# Reading a binding site: a nanobody against a polar strand surface

## The chemical problem

Our target is a pre-peptidase C-terminal domain-containing protein from Cystobacterineae, and the sequence shown may be one domain of it. The binder is a nanobody, numbered sequentially along the chain.

Look at what the site offers. Much of it is strand, with a run of polar residues from Q39 to Q56 broken by a loop at N50 to S53. Greasy footholds are few: F38, P57, P91, V121 and W125. There is one acidic side chain, E59. So a binder has to satisfy a lot of polar backbone, find the few hydrophobic patches, and do something sensible with a lone negative charge.

The starting design tries all three. From CDR1, its V33 sits against target P57 and V121. From CDR2, S52, R56 and F58 gather around target E59, with F58 also covering A119, G120 and V121. From CDR3, W98 covers P57, V121 and S123, while the loop's backbone hydrogen-bonds to T51 and T55. Two framework residues, Y37 and W47, meet P91.

Structures and outcomes alike are computed, not measured: treat every effect here as a likely but unverified prediction. Each candidate is compared with the reference, meaning the best design so far.

Target sequence: MQSRMWMSAMVVLVSACGGEVTQEELELGSLKQRLELFQYNATETNTASNTNSATQPIELGVNETVMIGTCGLNGAASDPTNNNVVRLKNPAGVEVTSWGVFSSGCTSFSRVSYTAPAAGVYSIWAGCSSSQSCSGTVSVSKRKGQVTYSALNTNGALLNTYNKQYFFDGGDVIRVSTCTNSSYGASVTSGDTFLRLFKQTSTSTGYTEVALSDNAAGCGTASELTYLVPSAGYYQIRAGCAGNSSCNATFVVYKE

Starting design, our first reference: EVQLVESGGGLVQAGGSLRLSCAASGFTISGYVATWYRQAPGKEREWVAAISILDRTFYADSVKGRFTISRDNSKNTVYLQMNSLKPEDTAVYYCNVWGASYSGRTENYWGQGTQVTVSS

Modelled complex:
């Protein structure tokens, strides 16, 4: 029991040397931390396409959806002047990059969205536009759920909501969103959404609200929240609509 | 000097088994992804199996259930156990060991390959 709880994110000092991961059990924690966030400096990467690029393995499961980027994700950081570029390659070395929806203030190639058709070790490639030098922090956000719902008379998502819960560990960041612009797989087909997030208390029926979103910036009538998890447990999304209106939408849940 | 040396290839009858080894020297494999590829004459190189830095294993559909990748960090060696071999498995098998790379520094090593021939 203690060893599984101590399978903390062993910091994979996945450095240019690539190898000083401590002994076998601790490798897991170090790699896990690197898969969620890594910093890079690069020059002359030809849009993250050559050996000057920073590279990082990422493990994906069958049908696992991920957002990877230097912008618009928790912990991501863009170069203050020059354009970051992120690419993704599959286990066979074939590029599978899909530059998708961009958050406000993000440049075109700074984020990849992808759903893996097969499990394997994929490769993140990070660099800069053309001959530029740049720095950045690449963040990885993995989707835990995608749920389509309809609701009516929710009093701002206080009642008559669609409820779904997921387990998170302390230190995780939850993203819940109906916003197509910022969260891959989210959408609003009609109406004005409202999202609330609750923490399950020590009893299986008790809940405490920890976050909400009516309208998110750059998202129109869609909703988006992020929440830093202070302690492990079940977190319940309650999805509804603004006031007592009706709405139809798909919310997504990411761990960032 | 960094080296990867594959061994364990050979001729085997269909339905038989072989175990390939990929021994590393000059670096420690525990910090890297290890991958097996294969290439038959006139075909493109094909991904076969991988073991992640977290020791999770992954397989191409064509070998699932028949092949097992593993590593023994005390021997600094990666293995590919190949069971229920078919003539279609005939190829040169290559071991690739790789990790994070920065600013032109490459942590990507290949062995020379070992021939596997499966006869009918």
């Amino acid at each position: 029991m203690q060893s599984r709880m101590w399978m903390s994110a062993m910091v994979v000092l996945v450095s240019a040397c690539g190898g000083e991961v401590t002994q076998e059990e601790l490798e897991l924690g170090s790699l896990k931390q690197r898969l969620e966030l890594f910093q890079y400096n690069a020059t002359e990467t030809n849009t993250a396409s050559n050996t000057n690029s920073a590279t990082q393995p990422i493990e994906l499961g069958v049908n696992e959806t991920v957002m990877i980027g230097t912008c618009g994700l928790n912990g991501a950081a863009s170069d203050p002047t020059n354009n970051n570029v992120v690419r993704l390659k599959n286990p066979a070395g074939v590029e599978v990059t899909s530059w998708g929806v961009f958050s406000s203030g993000c440049t075109s190639f700074s984020r990849v969205s992808y759903t893996a058709p097969a499990a394997g070790v994929y490769s993140i490639w990070a660099g800069c536009s053309s001959s530029q030098s740049c720095s950045g922090t690449v963040s990885v956000s993995k989707r835990k759920g995608q749920v389509t719902y309809s609701a009516l008379n929710t009093n701002g998502a206080l009642l008559n909501t669609y409820n779904k819960q997921y387990f998170f560990d302390g230190g995780d960041v939850i993203r819940v969103s109906t916003c197509t612009n910022s969260s891959y797989g989210a959408s609003v087909t009609s109406g004005d959404t409202f999202l609330r997030l609750f923490k399950q208390t020590s009893t299986s029926t008790g809940y405490t609200e920890v976050a909400l979103s009516d309208n998110a910036a750059g998202c129109g009538t869609a909703s988006e929240l992020t929440y830093l998890v202070p302690s492990a447990g079940y977190y319940q999304i309650r999805a509804g609509c603004a006031g007592n209106s009706s709405c139809n939408a798909t919310f997504v849940v990411y761990k960032e | 000097e960094v080296q990867l040396v594959e061994s364990g290839g050979g001729l085997v009858q269909a339905g038989g088994s072989l175990r390939l080894s990929c021994a590393a020297s000059g670096f420690t494999i525990s910090g890297y992804v290890a991958t097996w590829y294969r290439q038959a004459p006139g075909k493109e190189r094909e991904w076969v199996a991988a073991i992640s830095i977290l020791d999770r294993t992954f397989y191409a559909d064509s070998v699932k259930g028949r092949f097992t990748i593993s590593r023994d960090n005390s021997k600094n060696t990666v293995y590919l156990q190949m069971n229920s071999l078919k003539p279609e498995d005939t190829a040169v098998y290559y071991c690739n060991v790789w990790g994070a790379s920065y600013s032109g520094r490459t942590e990507n090593y290949w062995g020379q390959g070992t021939q596997v021939t499966v006869s009918s």

## CDR2, facing E59

The first candidate is R56->H, in CDR2. Binding of the binder after this substitution is predicted to be better than that of the reference. In the reference, R56 forms a salt bridge with target E59 and lies against it. H56 still lies against E59, but a hydrogen bond replaces the salt bridge. The modelled pose also shifts, and CDR3 gains contacts: the backbone of G99 hydrogen-bonds to target T55, and Y102 reaches F38 and pairs backbone to backbone with N41. The gain may owe more to that resettled loop than to the histidine's own contact, though this is an inference. H56 is carried forward into the new reference.

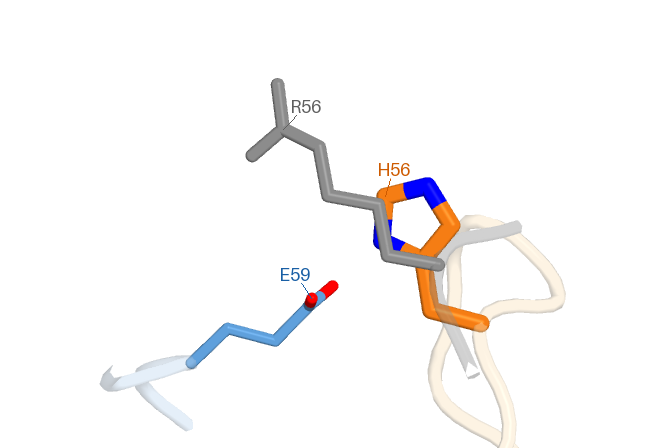
Close-up of R56->H beside target residue E59, with the old side chain in gray, the new one in orange and the target in blue. Only one of the repeated predictions is pictured each time, with dashes for its possible hydrogen bonds; the text goes by what most predictions agree on, which may be fewer bonds.

## CDR3, alongside target residues 51 to 57

Now to CDR3, and the substitution T106->W. The variant is annotated as strongly affinity-lowering, again a prediction. In the reference, T106 pairs backbone to backbone with target T51 and rests against T55. With tryptophan, the model finds no placement it can trust, so there are no new contacts to read. A plausible reason is size: a large aromatic ring replaces a small side chain in a closely paired stretch. The reference stays as it was.

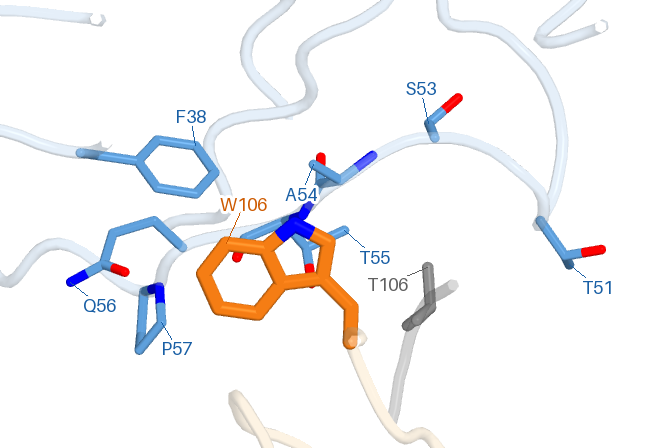
Close-up of T106->W, laid onto the earlier design's pose, near target residues F38, T51, S53, A54, T55, Q56 and P57.

Next, S101->G, in the same loop. When this is introduced into the reference, binding to the target is predicted to be weakened. S101 pairs backbone to backbone with target T55; G101 keeps no lasting contact with the target. The pose shifts, and neighbouring Y102 loses F38, its backbone pairing with N41 and its hydrogen bond to Q56. Glycine is more flexible than serine, which may leave the loop less well held. The substitution is dropped.

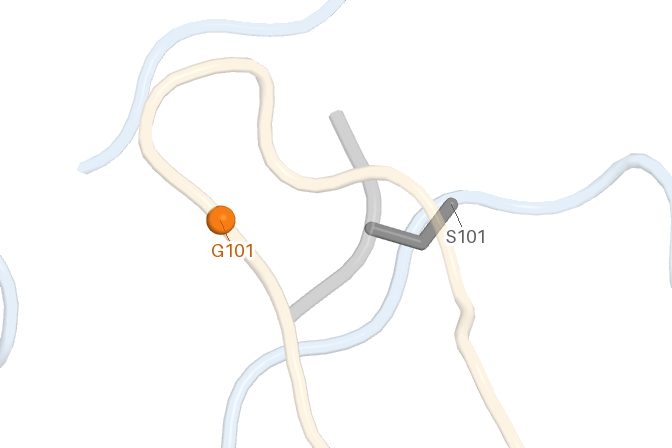
Close-up of S101->G, with the old binder laid onto the new pose and no target residue close enough to be drawn.

The next candidate combines three substitutions: V33->L + S101->R + Y102->D. Its predicted classification is affinity-reducing, by a large margin. In the reference, V33 covers target P57 and V121, S101 pairs with T55, and Y102 touches F38, N41 and Q56. In the variant, none of the three new residues can be placed reliably. Replacing Y102 with aspartate takes away an aromatic surface that rests on F38, which could hurt, but three changes arrive together and the blame can't be divided. None is kept.

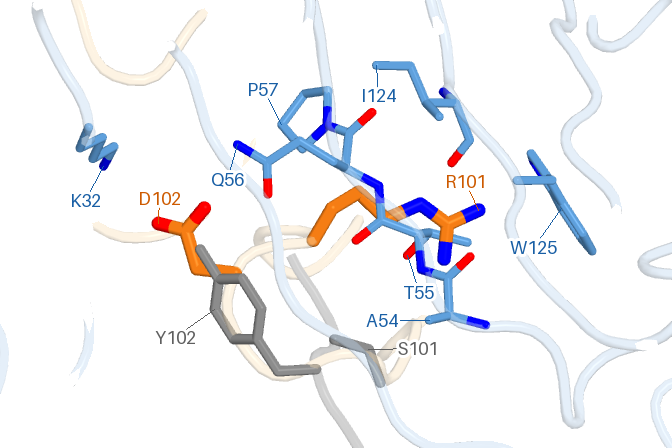
Close-up of Y102->D and S101->R, laid onto the earlier design's pose, near target residues K32, A54, T55, Q56, P57, I124 and W125.

Here is one of those three alone: S101->R. Binding after this substitution is predicted to be worse than that of the reference. The backbone pairing between S101 and target T55 disappears, and R101 finds no steady partner on the target. The pose shifts. T106 picks up a hydrogen bond to T55, but G99 loses its own bond to T55, and Y102 loses both F38 and N41. A long, charged side chain probably doesn't fit where a small one sat. The reference keeps S101.

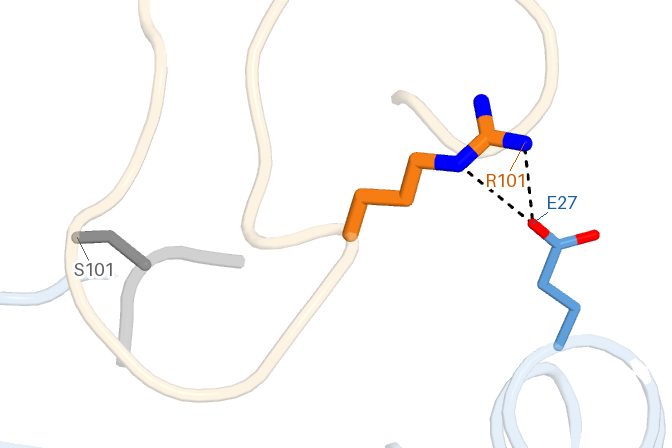
Close-up of S101->R, with the old binder laid onto the new pose, near target residue E27.

One position along, we try Y102->R. The variant is annotated as affinity-enhancing, as a prediction. Y102 already rests on target F38, pairs backbone to backbone with N41 and hydrogen-bonds to Q56. R102 keeps all three contacts, and its side chain adds a hydrogen bond to the backbone of T55. The backbone of S101 gains a bond to T55 as well. The likely appeal is that arginine pairs a long chain, able to lie along F38, with a polar end that suits this polar strand. R102 joins the reference.

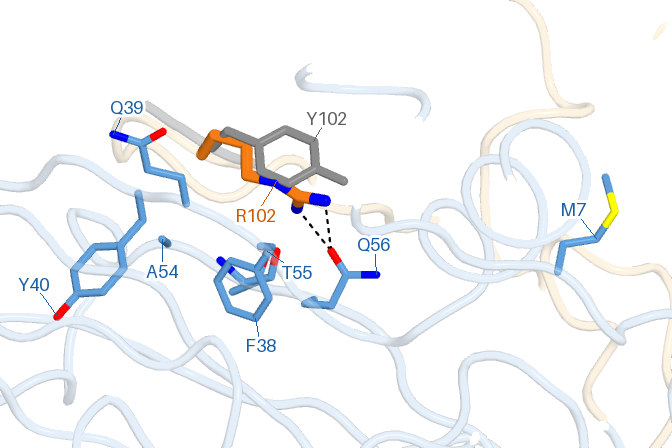
Close-up of Y102->R near target residues M7, F38, Q39, Y40, A54, T55 and Q56.

Further along CDR3 comes R105->S. When this is introduced into the reference, predicted binding to the target is left essentially unchanged. R105 contributes a backbone pairing with target T51. S105 loses it and has only faint contact with T51, N52 and S53, while neighbouring G104 gains a backbone pairing with N41. One bond goes and another appears, which may be why little changes. With no clear gain, the reference keeps R105.

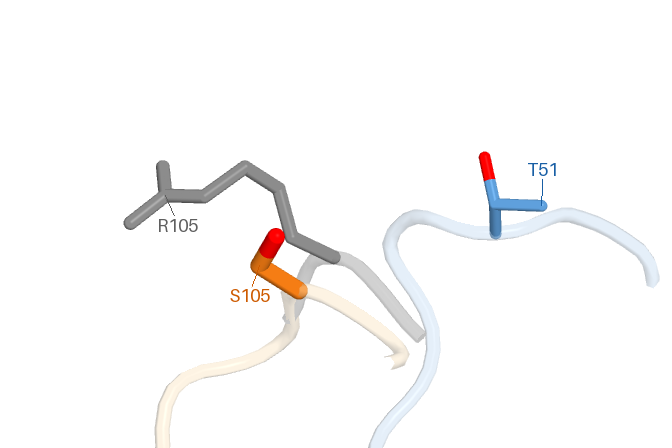
Close-up of R105->S near target residue T51.

Another triple candidate follows: L54->G + S101->T + R105->T. Its predicted classification is affinity-reducing, and strongly so. L54, in CDR2, has only slight contact with target E59. S101 holds T55 through two backbone hydrogen bonds, and R105 pairs with T51. Once all three change, the model gives no dependable position for any of them. The contacts don't tell us which change does the damage, and the reference is unchanged.

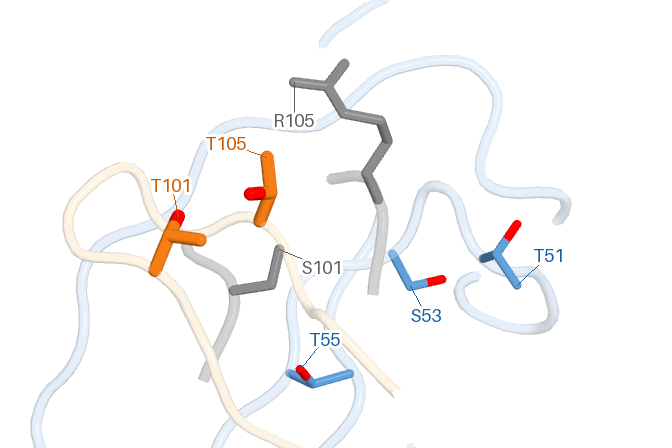
Close-up of S101->T and R105->T, laid onto the earlier design's pose, near target residues T51, S53 and T55.

Staying in CDR3, consider G99->S. Binding of the binder after this substitution is predicted to be far worse than that of the reference. G99 uses its backbone to hydrogen-bond to target T55. With serine there, the modelled interface can no longer be placed with confidence. Any side chain is more than glycine has, and even a small one may disturb the loop's shape here. G99 stays.

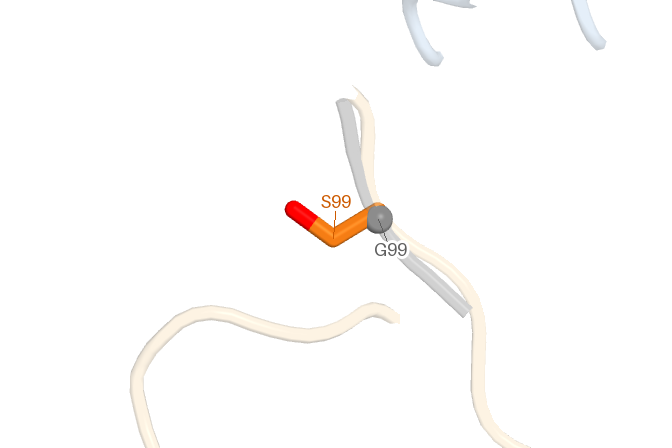
Close-up of G99->S, laid onto the earlier design's pose, with no target residue close enough to be drawn.

## CDR2 and the later part of CDR3

The next candidate spans two loops: F58->Y + R105->S + T106->Q. The variant is annotated as affinity-enhancing, once more a prediction. In CDR2, Y58 keeps the reference's coverage of target E59, A119, G120 and V121, and adds a hydrogen bond to E59. In CDR3, both 105 and 106 give up backbone pairings with T51, and S105 only grazes that residue. Q106, however, still rests against T51, T55 and W125, and its side chain hydrogen-bonds to the backbone of S53. Since R105->S alone came out neutral, the gain more likely comes from Y58, Q106 or both, but nothing here separates them. All three are carried forward.

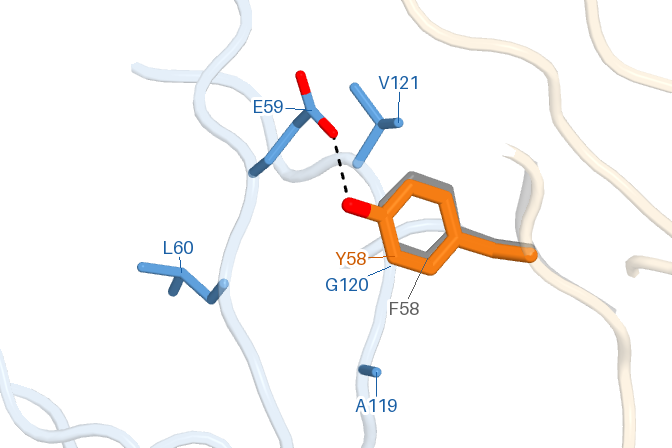
Close-up of F58->Y near target residues E59, L60, A119, G120 and V121.

That brings us back to position 58, with Y58->S. When this is introduced into the reference, binding to the target is predicted to be greatly weakened. Y58 covers E59, A119, G120 and V121 and hydrogen-bonds to E59. The model can't place S58 reliably. Serine is polar, but it is probably too small to cover the surface that the aromatic ring covers. Y58 remains in the reference.

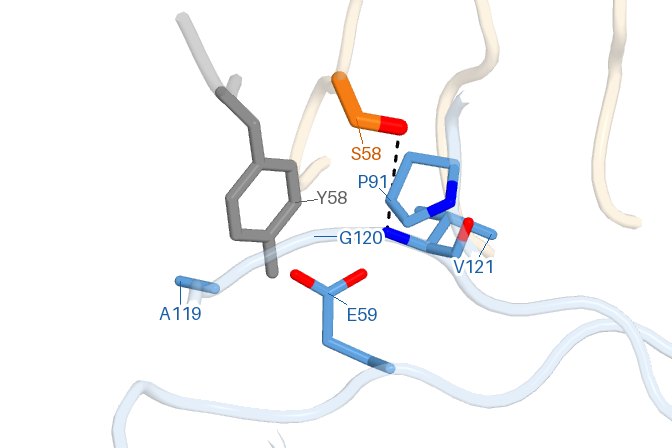
Close-up of Y58->S near target residues E59, P91, A119, G120 and V121.

## CDR3 again, at positions 100 and 101

Now A100->V. Its predicted classification is affinity-reducing, again by a wide margin. A100 sits lightly beside target T55, Q56 and P57. In the variant the pose shifts, and the backbone of V100 hydrogen-bonds to target R34 instead. L54 and Q106 pick up new neighbours in K32, L35 and A54, but G99 and S101 lose all their backbone bonds to T55. Valine's extra bulk may push the loop off that strand. A100 is retained.

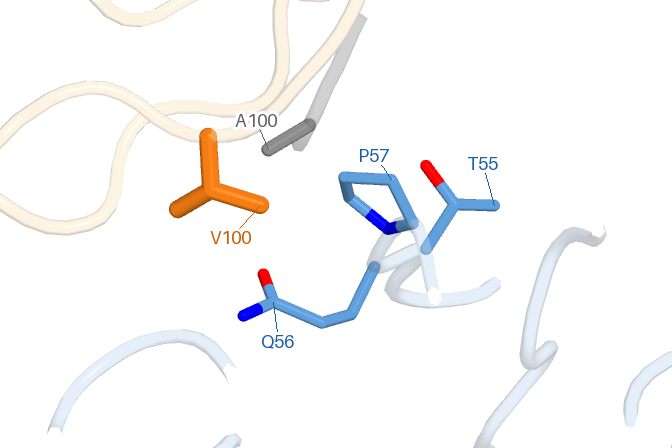
Close-up of A100->V near target residues T55, Q56 and P57.

Beside it, S101->L. Binding after this substitution is predicted to be far worse than that of the reference. L101 keeps the backbone-to-backbone pairing with target T55 but loses the second backbone bond. The losses spread: R102 comes away from F38, and Q106 loses T51 and its bond to the backbone of S53. A bulky, greasy side chain is probably a poor match for these polar surroundings. The reference keeps S101.

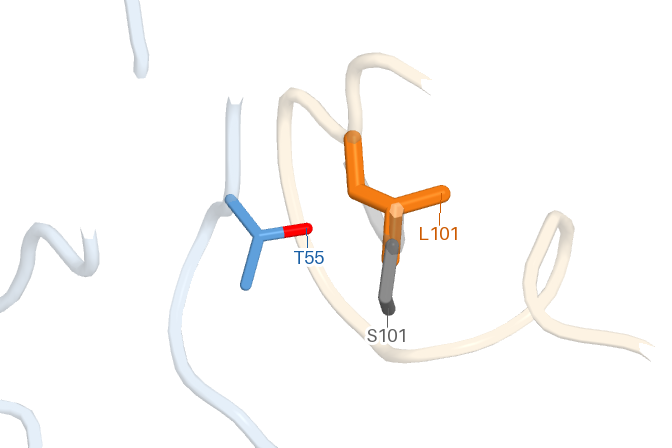
Close-up of S101->L near target residue T55.

## CDR1, over P57 and V121

In CDR1, the candidate is V33->Y. The variant is annotated as strongly affinity-lowering, as a prediction. V33 is a compact, greasy residue resting on target P57 and V121. The model offers no trustworthy placement for Y33. Tyrosine is much larger and carries a polar hydroxyl, so it may simply not fit this small hydrophobic contact. V33 stays.

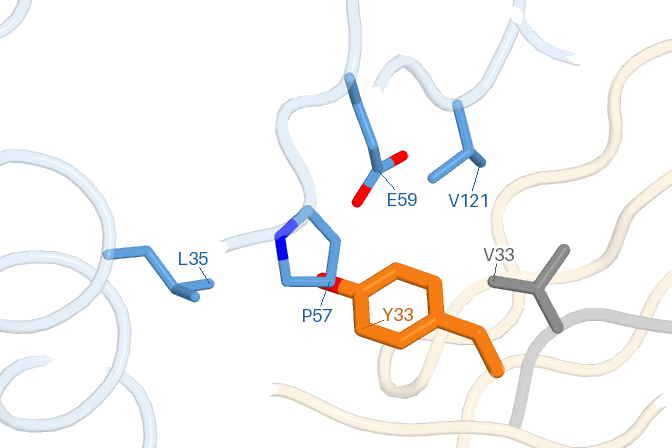
Close-up of V33->Y near target residues L35, P57, E59 and V121.

The overall best is therefore the reference carrying R56->H, Y102->R, F58->Y, R105->S and T106->Q. It is predicted to bind far better than the starting design.

Best design: EVQLVESGGGLVQAGGSLRLSCAASGFTISGYVATWYRQAPGKEREWVAAISILDHTYYADSVKGRFTISRDNSKNTVYLQMNSLKPEDTAVYYCNVWGASRSGSQENYWGQGTQVTVSS

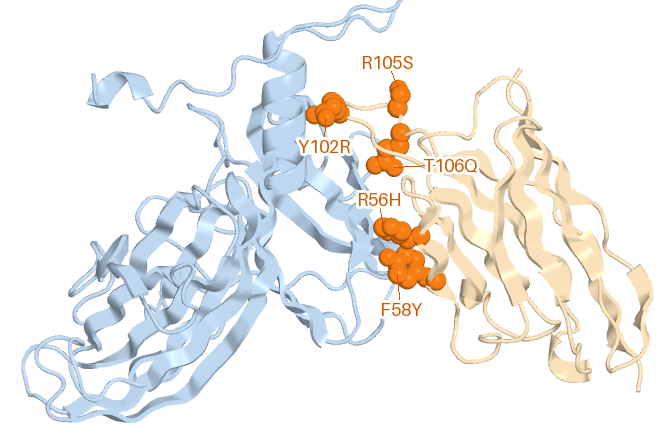
The whole final complex, with the target in pale blue, the binder in pale orange and the side chains that differ from the start as orange spheres.

## What this target wants from a binder

Around target E59, the predictions favor a hydrogen-bonding side chain at 56, where histidine does better than arginine, and a large aromatic at 58. Tyrosine appears to suit 58, though its advantage over phenylalanine was seen only alongside other changes. Serine there is predicted to be very costly.

Over P57 and V121, they favor a compact hydrophobic residue at 33, beside W98. Tyrosine fares badly at 33; leucine was tried only in a losing combination, so it remains unsettled.

Along T55, they favor leaving CDR3 small and undisturbed: glycine at 99, alanine at 100, serine at 101. At 101, glycine, arginine and leucine each lose ground, so neither less side chain nor much more seems to help.

Next to F38, a long side chain with a polar end suits 102. Arginine is favored over tyrosine, and its contact with F38 and backbone pairing with N41 persist in the best design, although its side-chain hydrogen bonds do not. Position 105 tolerates serine. At 106, glutamine looks promising for reaching the backbone of S53, with its credit still shared, while tryptophan is best avoided.